# Mutational analysis of a nanobody against a Kineococcus ANTAR domain-containing protein

The target was an ANTAR domain-containing protein from Kineococcus, and the sequence used may represent a single domain of it. Its binding site was mainly helical, with additional contributions from strands and loops. The binder was a 123-residue nanobody (VHH).

Target sequence: MLAVDGAVVSVAGRDAWRLPVGASDDAAAAAERWRFTVGQGPGGGDGAAEPLVVDADGLRTRWPALHDQLRRHTPFRSTVTLPLRLLLPGGATGPGVLDLHLHRERPLAPPGPGAAPLDLGPARRVAALVGAGLDATGAGATGAGAGEGHGEPDWMDAPTARARQRVWMVISMAQQVLAVERADALALLRATAYVQDRTLEDLAEDVVAGRTPLGSLRG

Starting binder sequence: EVQLVESGGGLVQPGGSLRLSCAASGFTISGSYNGWFRQAPGQEREFVALISSSGGSIDYSDSARGRFTISRDNAKNTVYLQMNSLKPEDTGVYFCAAFYFTILNLFYPPFYWGQGTQVTVSS

Computed backbone of the complex, before any changes:
């Protein structure tokens, strides 16, 4: 039914933050990294209760920074964003998001007079299966005991998760070095990444390697 | 009460070696990421080394790679930094750091710093 060119599953957190936990390919992973870097995109936070279908013009007008980065760095031109419910380690449930990316500028033909309504049922079923699959992979390799840190899912140690964790570590370093609140440290990092045409993850790697001093983030 | 206490710093000649220790109390390091950072006078604190919670991933700054080795001993709840071939530019205060990631606190993980131990490399 829905032909998609890339997909990303994320855990959604407070303040519209996301942790990507799976991507269909490198282009989809890049799209997520750029969304994180610019801090824009469809389905911010966990407030979206319904699928959100956004064509290229919608991205340009509503999320211009994301639109620019997707065009410059990915083949994607439109998106469908679906809510997920994820079963988290320790038995809690939390919100998640499935981002579907398409090369075409118009993801679905809008219904015309007499046309059948768009059906996103298959995409919702895929999202549910992906959420269930993440629970199963998390239980088997790390000892999924609640209340102890060594019971975290295997994907927490995967290269993608480590890269995002470096960003959060660098934010904490910037807070201390620059004597600013966490939101301001993130804003400075985002501004730097934007000027340099880089993702936050690439910038954080340079900070960790010693190639970019934290003091240079002051504007 | 969470604490990280660094030790093992001191005065050493260029080319020498030191082993820093970071004893953790109030939490178990096996569930945290652990790092070493350093700060020279008048400079920003900079990253030196990081070891993942499983121990399966280790990162070094370009200046530390090949000379320093981060390791941990979960039974002693202690993180180490073996520093070899020390140079005057390695002089500074070395800080241990730990942070926990859980799926529930990914965006605001608890993050802890030690008080630091002085390393001085001079002839």
């Amino acid at each position: 039914m829905l032909a998609v060119d890339g997909a990303v599953v994320s855990v959604a957190g407070r303040d519209a933050w996301r942790l990507p936990v799976g991507a269909s390919d490198d282009a989809a992973a890049a799209a997520e990294r750029w969304r994180f870097t610019v801090g824009q995109g469809p389905g911010g936070g966990d407030g979206a209760a319904e699928p959100l279908v956004v064509d290229a013009d919608g991205l340009r007008t509503r999320w211009p920074a994301l639109h620019d980065q997707l065009r410059r760095h990915t083949p994607f031109r439109s998106t469908v964003t679906l809510p997920l419910r994820l079963l988290l380690p320790g038995g809690a449930t939390g919100p998640g998001v499935l981002d579907l990316h398409l090369h075409r500028e118009r993801p679905l033909a809008p219904p015309g007079p007499g046309a059948a309504p768009l059906d996103l049922g298959p995409a919702r079923r895929v999202a549910a299966l992906v959420g269930a699959g993440l629970d199963a992979t998390g239980a088997g390799a790390t000892g999924a005991g609640a209340g102890e840190g060594h019971g975290e899912p295997d994907w927490m140690d995967a290269p993608t998760a480590r890269a995002r964790q470096r960003v959060w570590m660098v934010i904490s370093m910037a807070q201390q070095v620059l004597a600013v609140e966490r939101a301001d440290a993130l804003a400075l990092l985002r501004a730097t990444a934007y000027v340099q045409d880089r993702t936050l993850e690439d910038l954080a790697e340079d900070v960790v390697a010693g190639r970019t001093p934290l003091g240079s983030l002051r504007g | 009460e969470v604490q990280l206490v660094e030790s093992g710093g001191g005065l050493v000649q260029p080319g020498g070696s030191l082993r820093l220790s970071c004893a953790a109390s109030g939490f178990t390091i096996s569930g945290s990421y652990n790092g070493w950072f350093r700060q020279a006078p008048g400079q920003e604190r900079e990253f030196v080394a990081l070891i993942s919670s499983s121990g399966g991933s280790i990162d070094y700054s370009d200046s530390a790679r090949g000379r320093f080795t981060i390791s941990r001993d979960n039974a002693k709840n202690t993180v180490y930094l073996q520093m070899n071939s020390l140079k005057p530019e390695d002089t500074g205060v070395y800080f241990c750091a730990a942070f926990y990631f859980t799926i529930l606190n990914l965006f605001y993980p608890p993050f802890y710093w030690g008080q630091g131990t002085q390393v001085t490399v001079s002839s």

Numbering is sequential along each chain and follows no antibody scheme. All structures and binding outcomes were computational predictions, not measurements.

In the starting complex, the binder's CDR3 loop lay around target Trp168 and reached the strand bearing Trp17 to Leu19. CDR2 faced target Asp157, Arg162 and Arg166, while the framework met Met169, Met173 and Val208 of the target. Each mutant was made from, and compared with, the best design so far, termed the incumbent.

## 1. S32I+L106F

Binder Ser32, in CDR1, had no stable contact with the target, whereas Leu106, in CDR3, rested against target Leu19, Met156 and Trp168. With S32I+L106F, predicted affinity for the target improved, and the mutant became the incumbent.

Ile32 likewise made no lasting contact. Phe106 retained target Leu19 and Trp168 and exchanged Met156 for Val11, while binder Glu44 gained contacts with target Pro213 and Leu214. The larger ring may have fitted better between the strands and the helix, but neither mutation was tested alone, so the gain belonged to the pair.

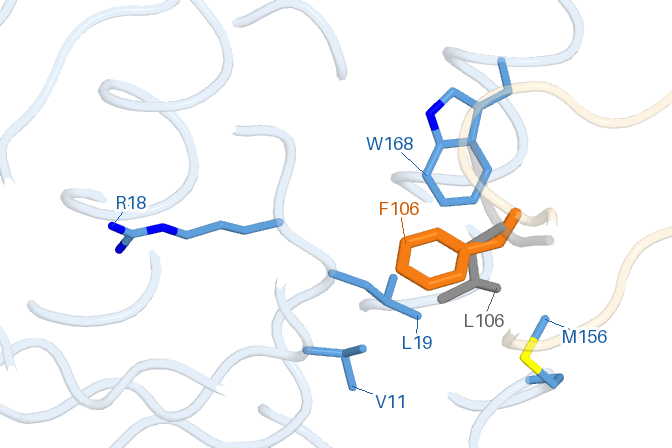
L106F is shown with target Val11, Leu19, Met156 and Trp168, with the old side chain in gray, the new one in orange and target residues in blue. These views use one predicted model apiece and draw its polar contacts as dashes; only those that persist from model to model count as bonds in the text.

## 2. I103Y

In CDR3, binder Ile103 touched target Val11, Leu88 and Trp155. The computed change in binding for I103Y was an increase, and the mutation was carried forward.

Tyr103 lay against target Leu88, Pro153 and Trp155 and formed a backbone hydrogen bond with Glu152. Aromatic rings often associate favorably with proline and tryptophan, so tyrosine plausibly suited this patch better than the shorter, branched isoleucine.

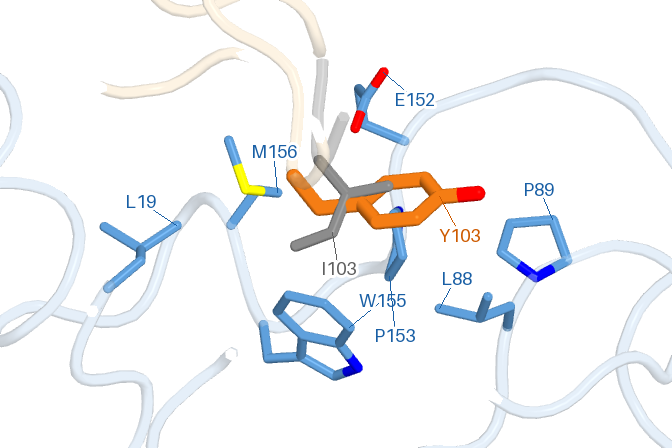
I103Y is shown with target Leu88, Glu152, Pro153 and Trp155.

## 3. F106Y

Binder Phe106 now contacted Val11, Gly13, Trp17, Arg18 and Leu19 on the target's strands. The predicted effect of F106Y was to reduce binding, and the incumbent was retained.

Tyr106 kept target Trp17, Arg18 and Leu19 and made a backbone hydrogen bond with Trp168, but lost Val11 and Gly13. The added hydroxyl may have been hard to accommodate there, since it lengthens the side chain and is costly to bury without a partner.

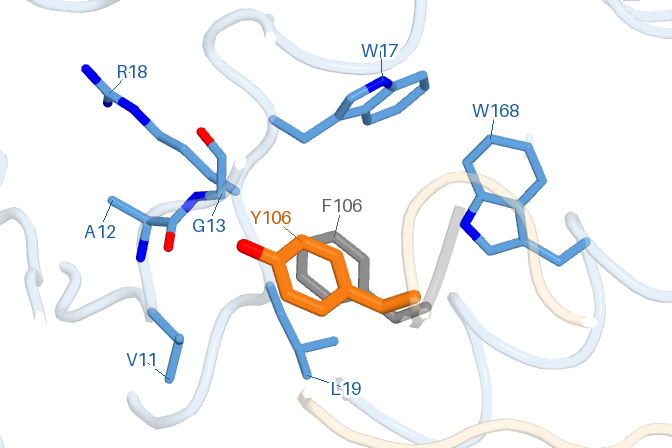
F106Y is shown with target Val11, Gly13, Trp17, Arg18, Leu19 and Trp168.

## 4. F106P

This mutation placed proline at binder position 106, where the phenyl ring spanned the target's strands, including Val11, Trp17 and Leu19. Introducing F106P lowered the modelled affinity, and the mutant was set aside.

Pro106 reached only target Trp17 and Trp168, with a backbone hydrogen bond to the latter. Nearby, binder Tyr108 lost its contacts with target Trp168 and Ile171. Proline was probably too compact to cover the strands, and its constrained backbone may also have disturbed the loop.

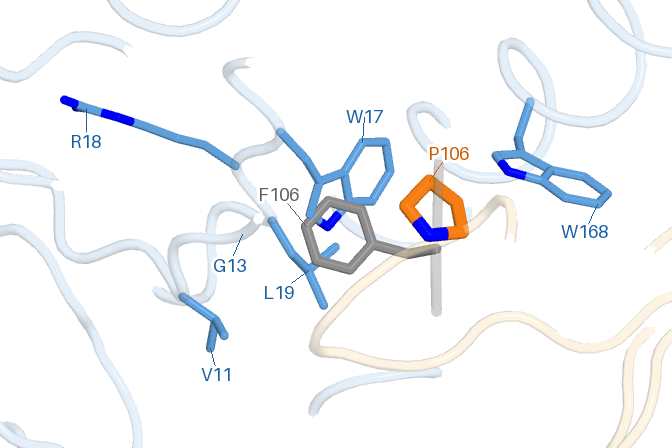
F106P is shown with target Val11, Trp17, Leu19 and Trp168.

## 5. Y103P+Y108G

Two CDR3 tyrosines were replaced together. Tyr103 contacted target Leu88, Glu152, Pro153 and Trp155, and Tyr108 contacted target Trp168, Ile171 and Arg182. The outcome of Y103P+Y108G was a predicted destabilization of the complex, so both tyrosines were kept.

Pro103 touched target Leu88, Trp155 and Met156 but lacked the hydrogen bond with Glu152. Gly108 only grazed target Trp168 and Arg182. The loss of aromatic surface was a likely cause, although the cost could not be divided between the mutations.

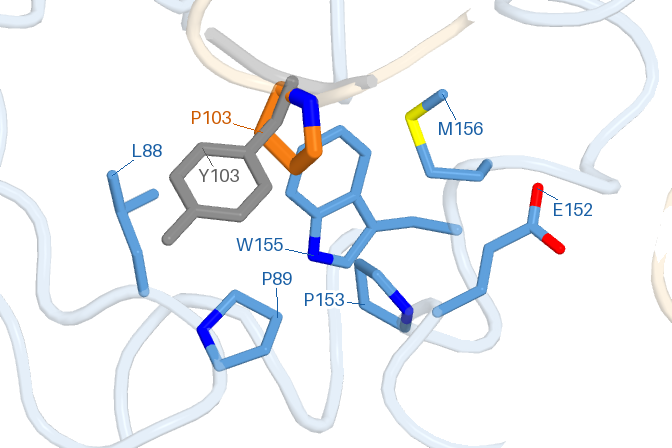
Y103P is shown with target Leu88, Glu152, Pro153, Trp155 and Met156.

## 6. F101W+F106D

Binder Phe101, in CDR3, sat against the helical target residues Gln165 and Trp168, while Phe106 covered the target's strands. With F101W+F106D, predicted affinity worsened, and neither mutation was adopted.

Trp101 contacted a different set of target residues, namely Leu19, Trp155 and Met156. Asp106 gave up the former strand contacts and formed a salt bridge with target Arg14. The new charge pair apparently did not compensate for the other changes, though either mutation could have driven the decline.

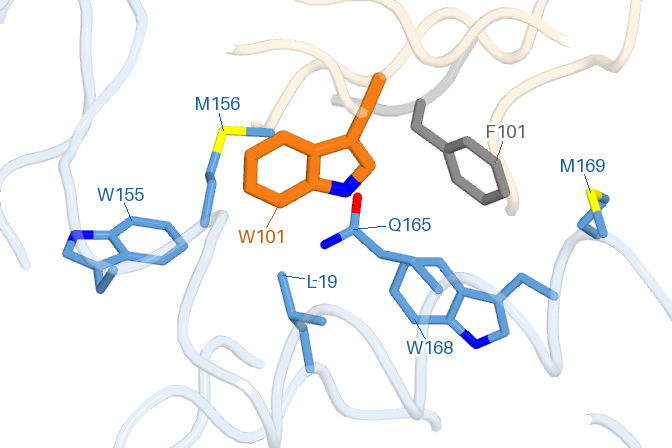
F101W is shown with target Leu19, Trp155, Met156, Gln165 and Trp168.

## 7. F101P

Here binder Phe101, the neighbor of target Gln165 and Trp168, was changed alone. The computed change in binding for F101P was a large decrease, and the incumbent stood.

Pro101 made only marginal contact with target Met156 and Gln165. Binder Tyr33 lost its hydrogen bond to that glutamine, although binder Thr102 gained one. Removing the ring beside target Trp168 probably accounted for much of the penalty, perhaps compounded by the rigidity of proline.

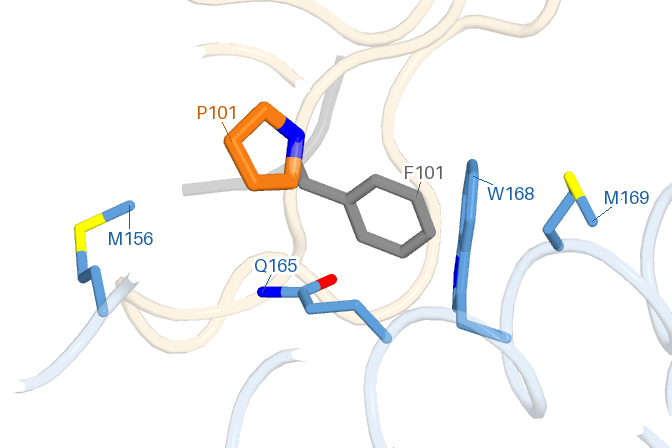
F101P is shown with target Met156, Gln165, Trp168 and Met169.

## 8. Y103F

This mutation removed the hydroxyl from binder Tyr103, which adjoined target Leu88, Pro153 and Trp155 and shared a backbone hydrogen bond with Glu152. Introducing Y103F lowered the expected affinity, and tyrosine was retained.

Phe103 preserved the nonpolar contacts and added target Pro89, but the hydrogen bond disappeared. Binder Phe106 also lost contact with target Gly13 and Trp17. The hydroxyl may have helped to position the loop, although the contacts did not establish how.

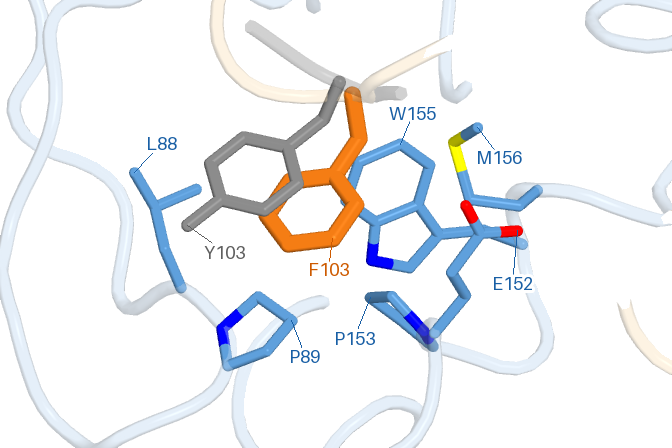
Y103F is shown with target Leu88, Pro89, Glu152, Pro153 and Trp155.

## 9. F106N

A small polar amide replaced the ring of binder Phe106, which touched target Val11, Gly13 and Trp17 to Leu19. The predicted outcome of F106N was a strongly destabilized complex, and the mutant was not carried forward.

Asn106 had no persistent contact with the target, and binder Phe111 lost target Met173. Asparagine was probably both too short and too polar to substitute for a ring on this largely hydrophobic surface.

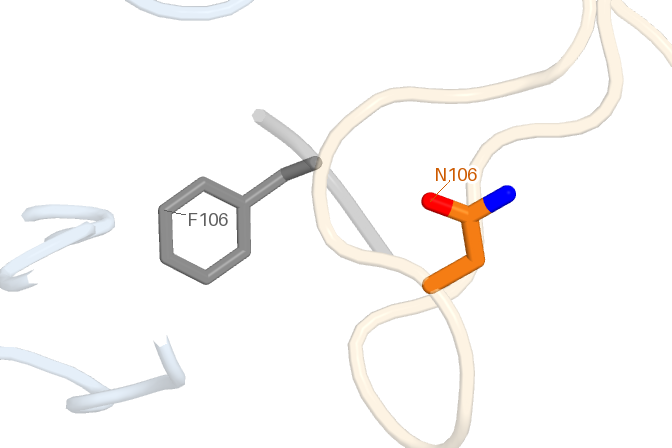
F106N is shown with the old binder superimposed on the new pose.

## 10. T102N+Y108G

Within CDR3, binder Thr102 touched target Glu152, and binder Tyr108 lay against target Trp168, Ile171 and Arg182. With T102N+Y108G, modelled affinity worsened, leaving the incumbent in place.

Asn102 held no stable contact, and Gly108 merely brushed target Arg182. The adjacent binder Phe107 also lost target Trp17 and Trp168. Both mutants containing Y108G had thus declined, consistent with a need for a large side chain at 108, but that mutation was not isolated in either.

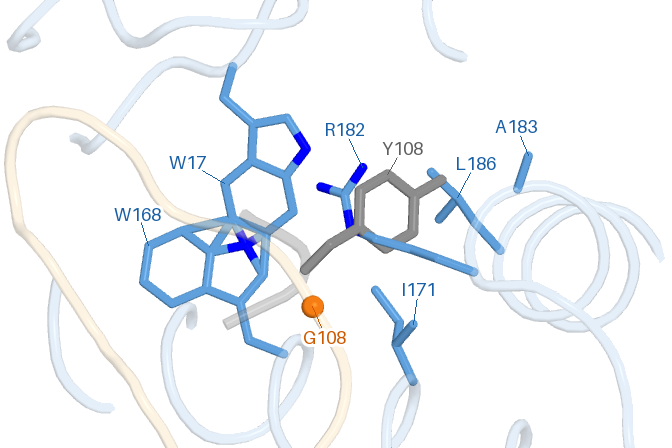
Y108G is shown with target Trp17, Trp168, Ile171 and Arg182.

## 11. F99L

Binder Phe99, near the start of CDR3, contacted target Met169. The predicted effect of F99L was to strengthen binding, and this mutant became the incumbent.

Leu99 touched target Trp168 as well as Met169. Binder Tyr33 and Phe37 also closed on that methionine, and binder Leu50 reached target Val208, although Tyr33 lost its hydrogen bond to target Gln165. The smaller, still hydrophobic leucine may have let the surrounding side chains settle closer to the helix.

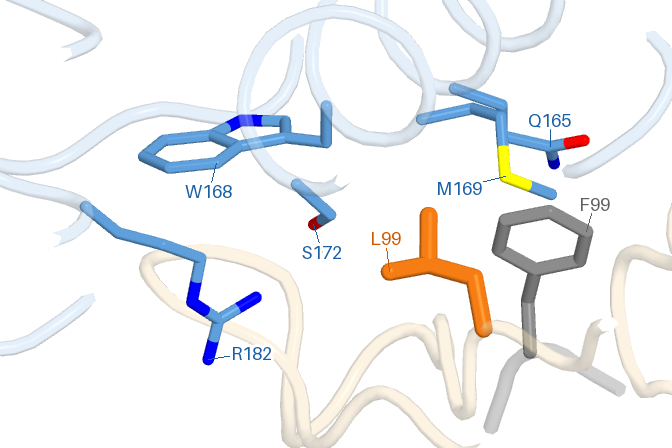
F99L is shown with target Gln165, Trp168, Met169 and Ser172.

## 12. F101L

In the new incumbent, binder Phe101 was surrounded by target Leu19, Met156, Arg164, Gln165 and Trp168. For F101L, the computed change in binding was a large decrease, and phenylalanine was kept.

Leu101 retained only target Gln165, and binder Tyr108 lost interactions with target Trp168, Arg182 and Ala183. The substitution favored at position 99 therefore did not transfer to 101, where a broad, flat ring seemed necessary to fill the space.

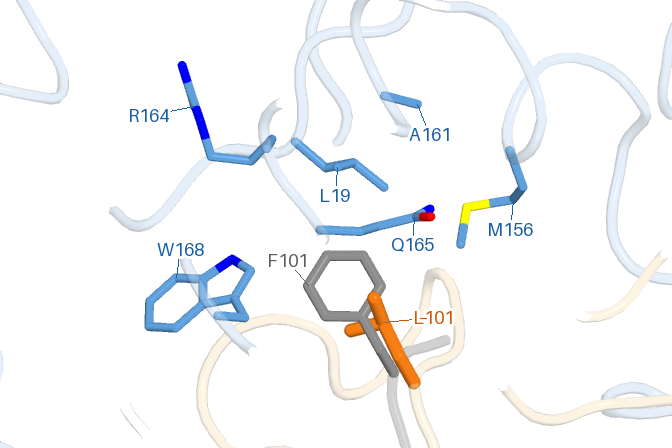
F101L is shown with target Leu19, Met156, Arg164, Gln165 and Trp168.

## 13. F106N

In the Leu99 background, binder Phe106 contacted target Val11, Gly13 and Trp17 to Leu19 and had a backbone hydrogen bond with Trp168. Introducing F106N here sharply lowered the predicted affinity, and the incumbent was unchanged.

The binder shifted on the target, leaving Asn106 in only glancing contact with target Arg14. Several contacts that had accompanied F99L were lost, including that between binder Leu99 and target Trp168. The large penalty in both backgrounds suggested that Phe106 helped anchor the loop.

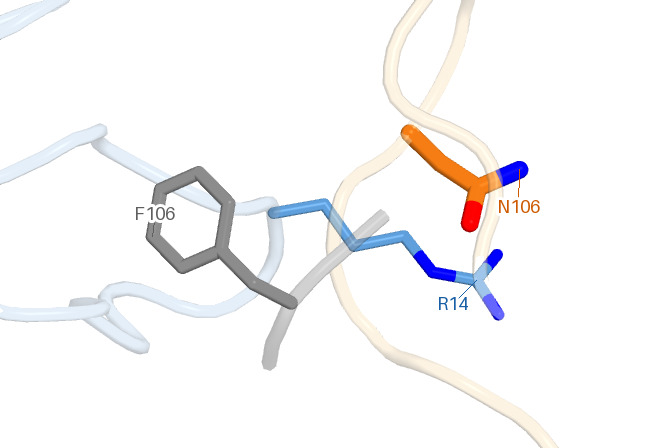
F106N is shown with target Arg14, with the old binder superimposed on the new pose.

## 14. G31Y

Binder Gly31, in CDR1, made no sustained contact with the target. G31Y left the predicted stability of the complex about the same and was not adopted.

Tyr31 did not engage the target steadily either, although binder Tyr103 gained a hydrogen bond to the backbone of target Pro89. The added ring presumably lay too far toward the edge of the interface to contribute.

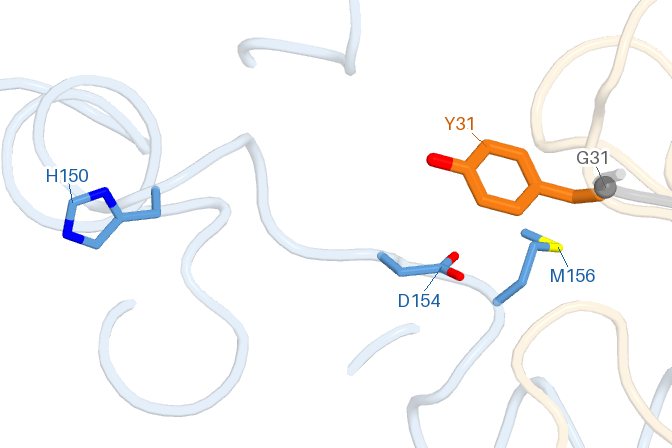
G31Y is shown with target His150, Asp154 and Met156.

## 15. F107I

In CDR3, binder Phe107 rested against target Arg14, Trp17 and Trp168. With F107I, predicted affinity worsened, and the incumbent was retained.

Ile107 kept both tryptophans but lost target Arg14. Binder Tyr33 and Phe37 also parted from target Met169, and new hydrogen bonds to target Gln165 and Ser172 evidently did not offset the losses. Isoleucine may have lacked the reach and flat face that let phenylalanine meet the arginine.

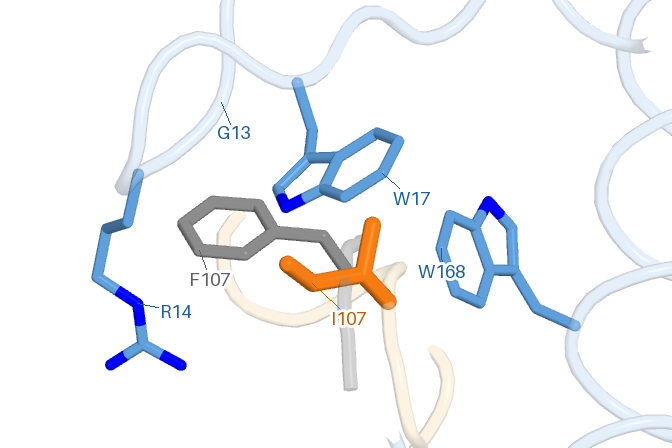
F107I is shown with target Gly13, Arg14, Trp17 and Trp168.

## Best design and target preferences

The best design was mutant 11, which carried S32I+F99L+I103Y+L106F. It was predicted to bind far better than the starting binder, and its interface was modelled with confidence.

Final binder sequence: EVQLVESGGGLVQPGGSLRLSCAASGFTISGIYNGWFRQAPGQEREFVALISSSGGSIDYSDSARGRFTISRDNAKNTVYLQMNSLKPEDTGVYFCAALYFTYLNFFYPPFYWGQGTQVTVSS

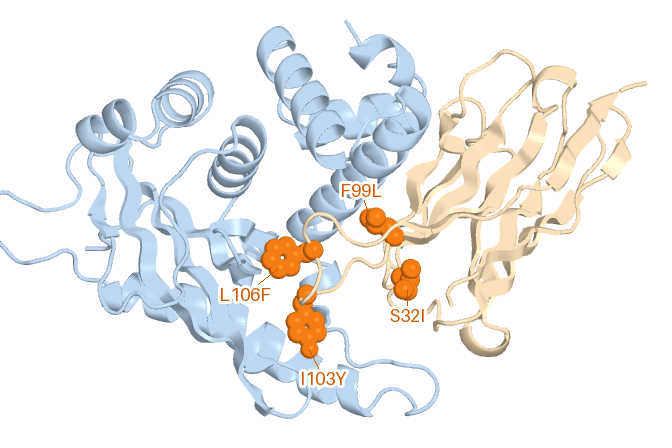
The whole final complex is shown with the target in pale blue, the binder in pale orange and the side chains that differ from the start as orange spheres.

The predictions favored a largely aromatic CDR3 arranged around target Trp168 and the neighboring strands. Phenylalanine was preferred at binder position 101, between target Leu19 and the helices, and at 106, across the strands. Replacements at these positions produced the largest losses. Binder position 107 favored phenylalanine over isoleucine, and 103, beside target Trp155, favored tyrosine over isoleucine or phenylalanine. Binder Tyr108, against target Arg182, also appeared useful, though the evidence came only from double mutants. At binder position 99, the smaller leucine was preferred to phenylalanine.

Outside CDR3, binder Tyr33, Phe37, Phe47 and Leu50 covered the hydrophobic surface around target Met169. Binder Asp59 and Asp62 formed salt bridges with target Arg166 and Arg211, respectively. These positions were not varied, so their importance was inferred from the structure alone.

The predictions argued against proline at binder positions 101 and 106, leucine at 101, and a small polar residue or even an added hydroxyl at 106. Extra bulk at position 31, which made no steady contact, brought no evident benefit. Overall, they favored side chains matched in size and shape to each nonpolar patch of the target.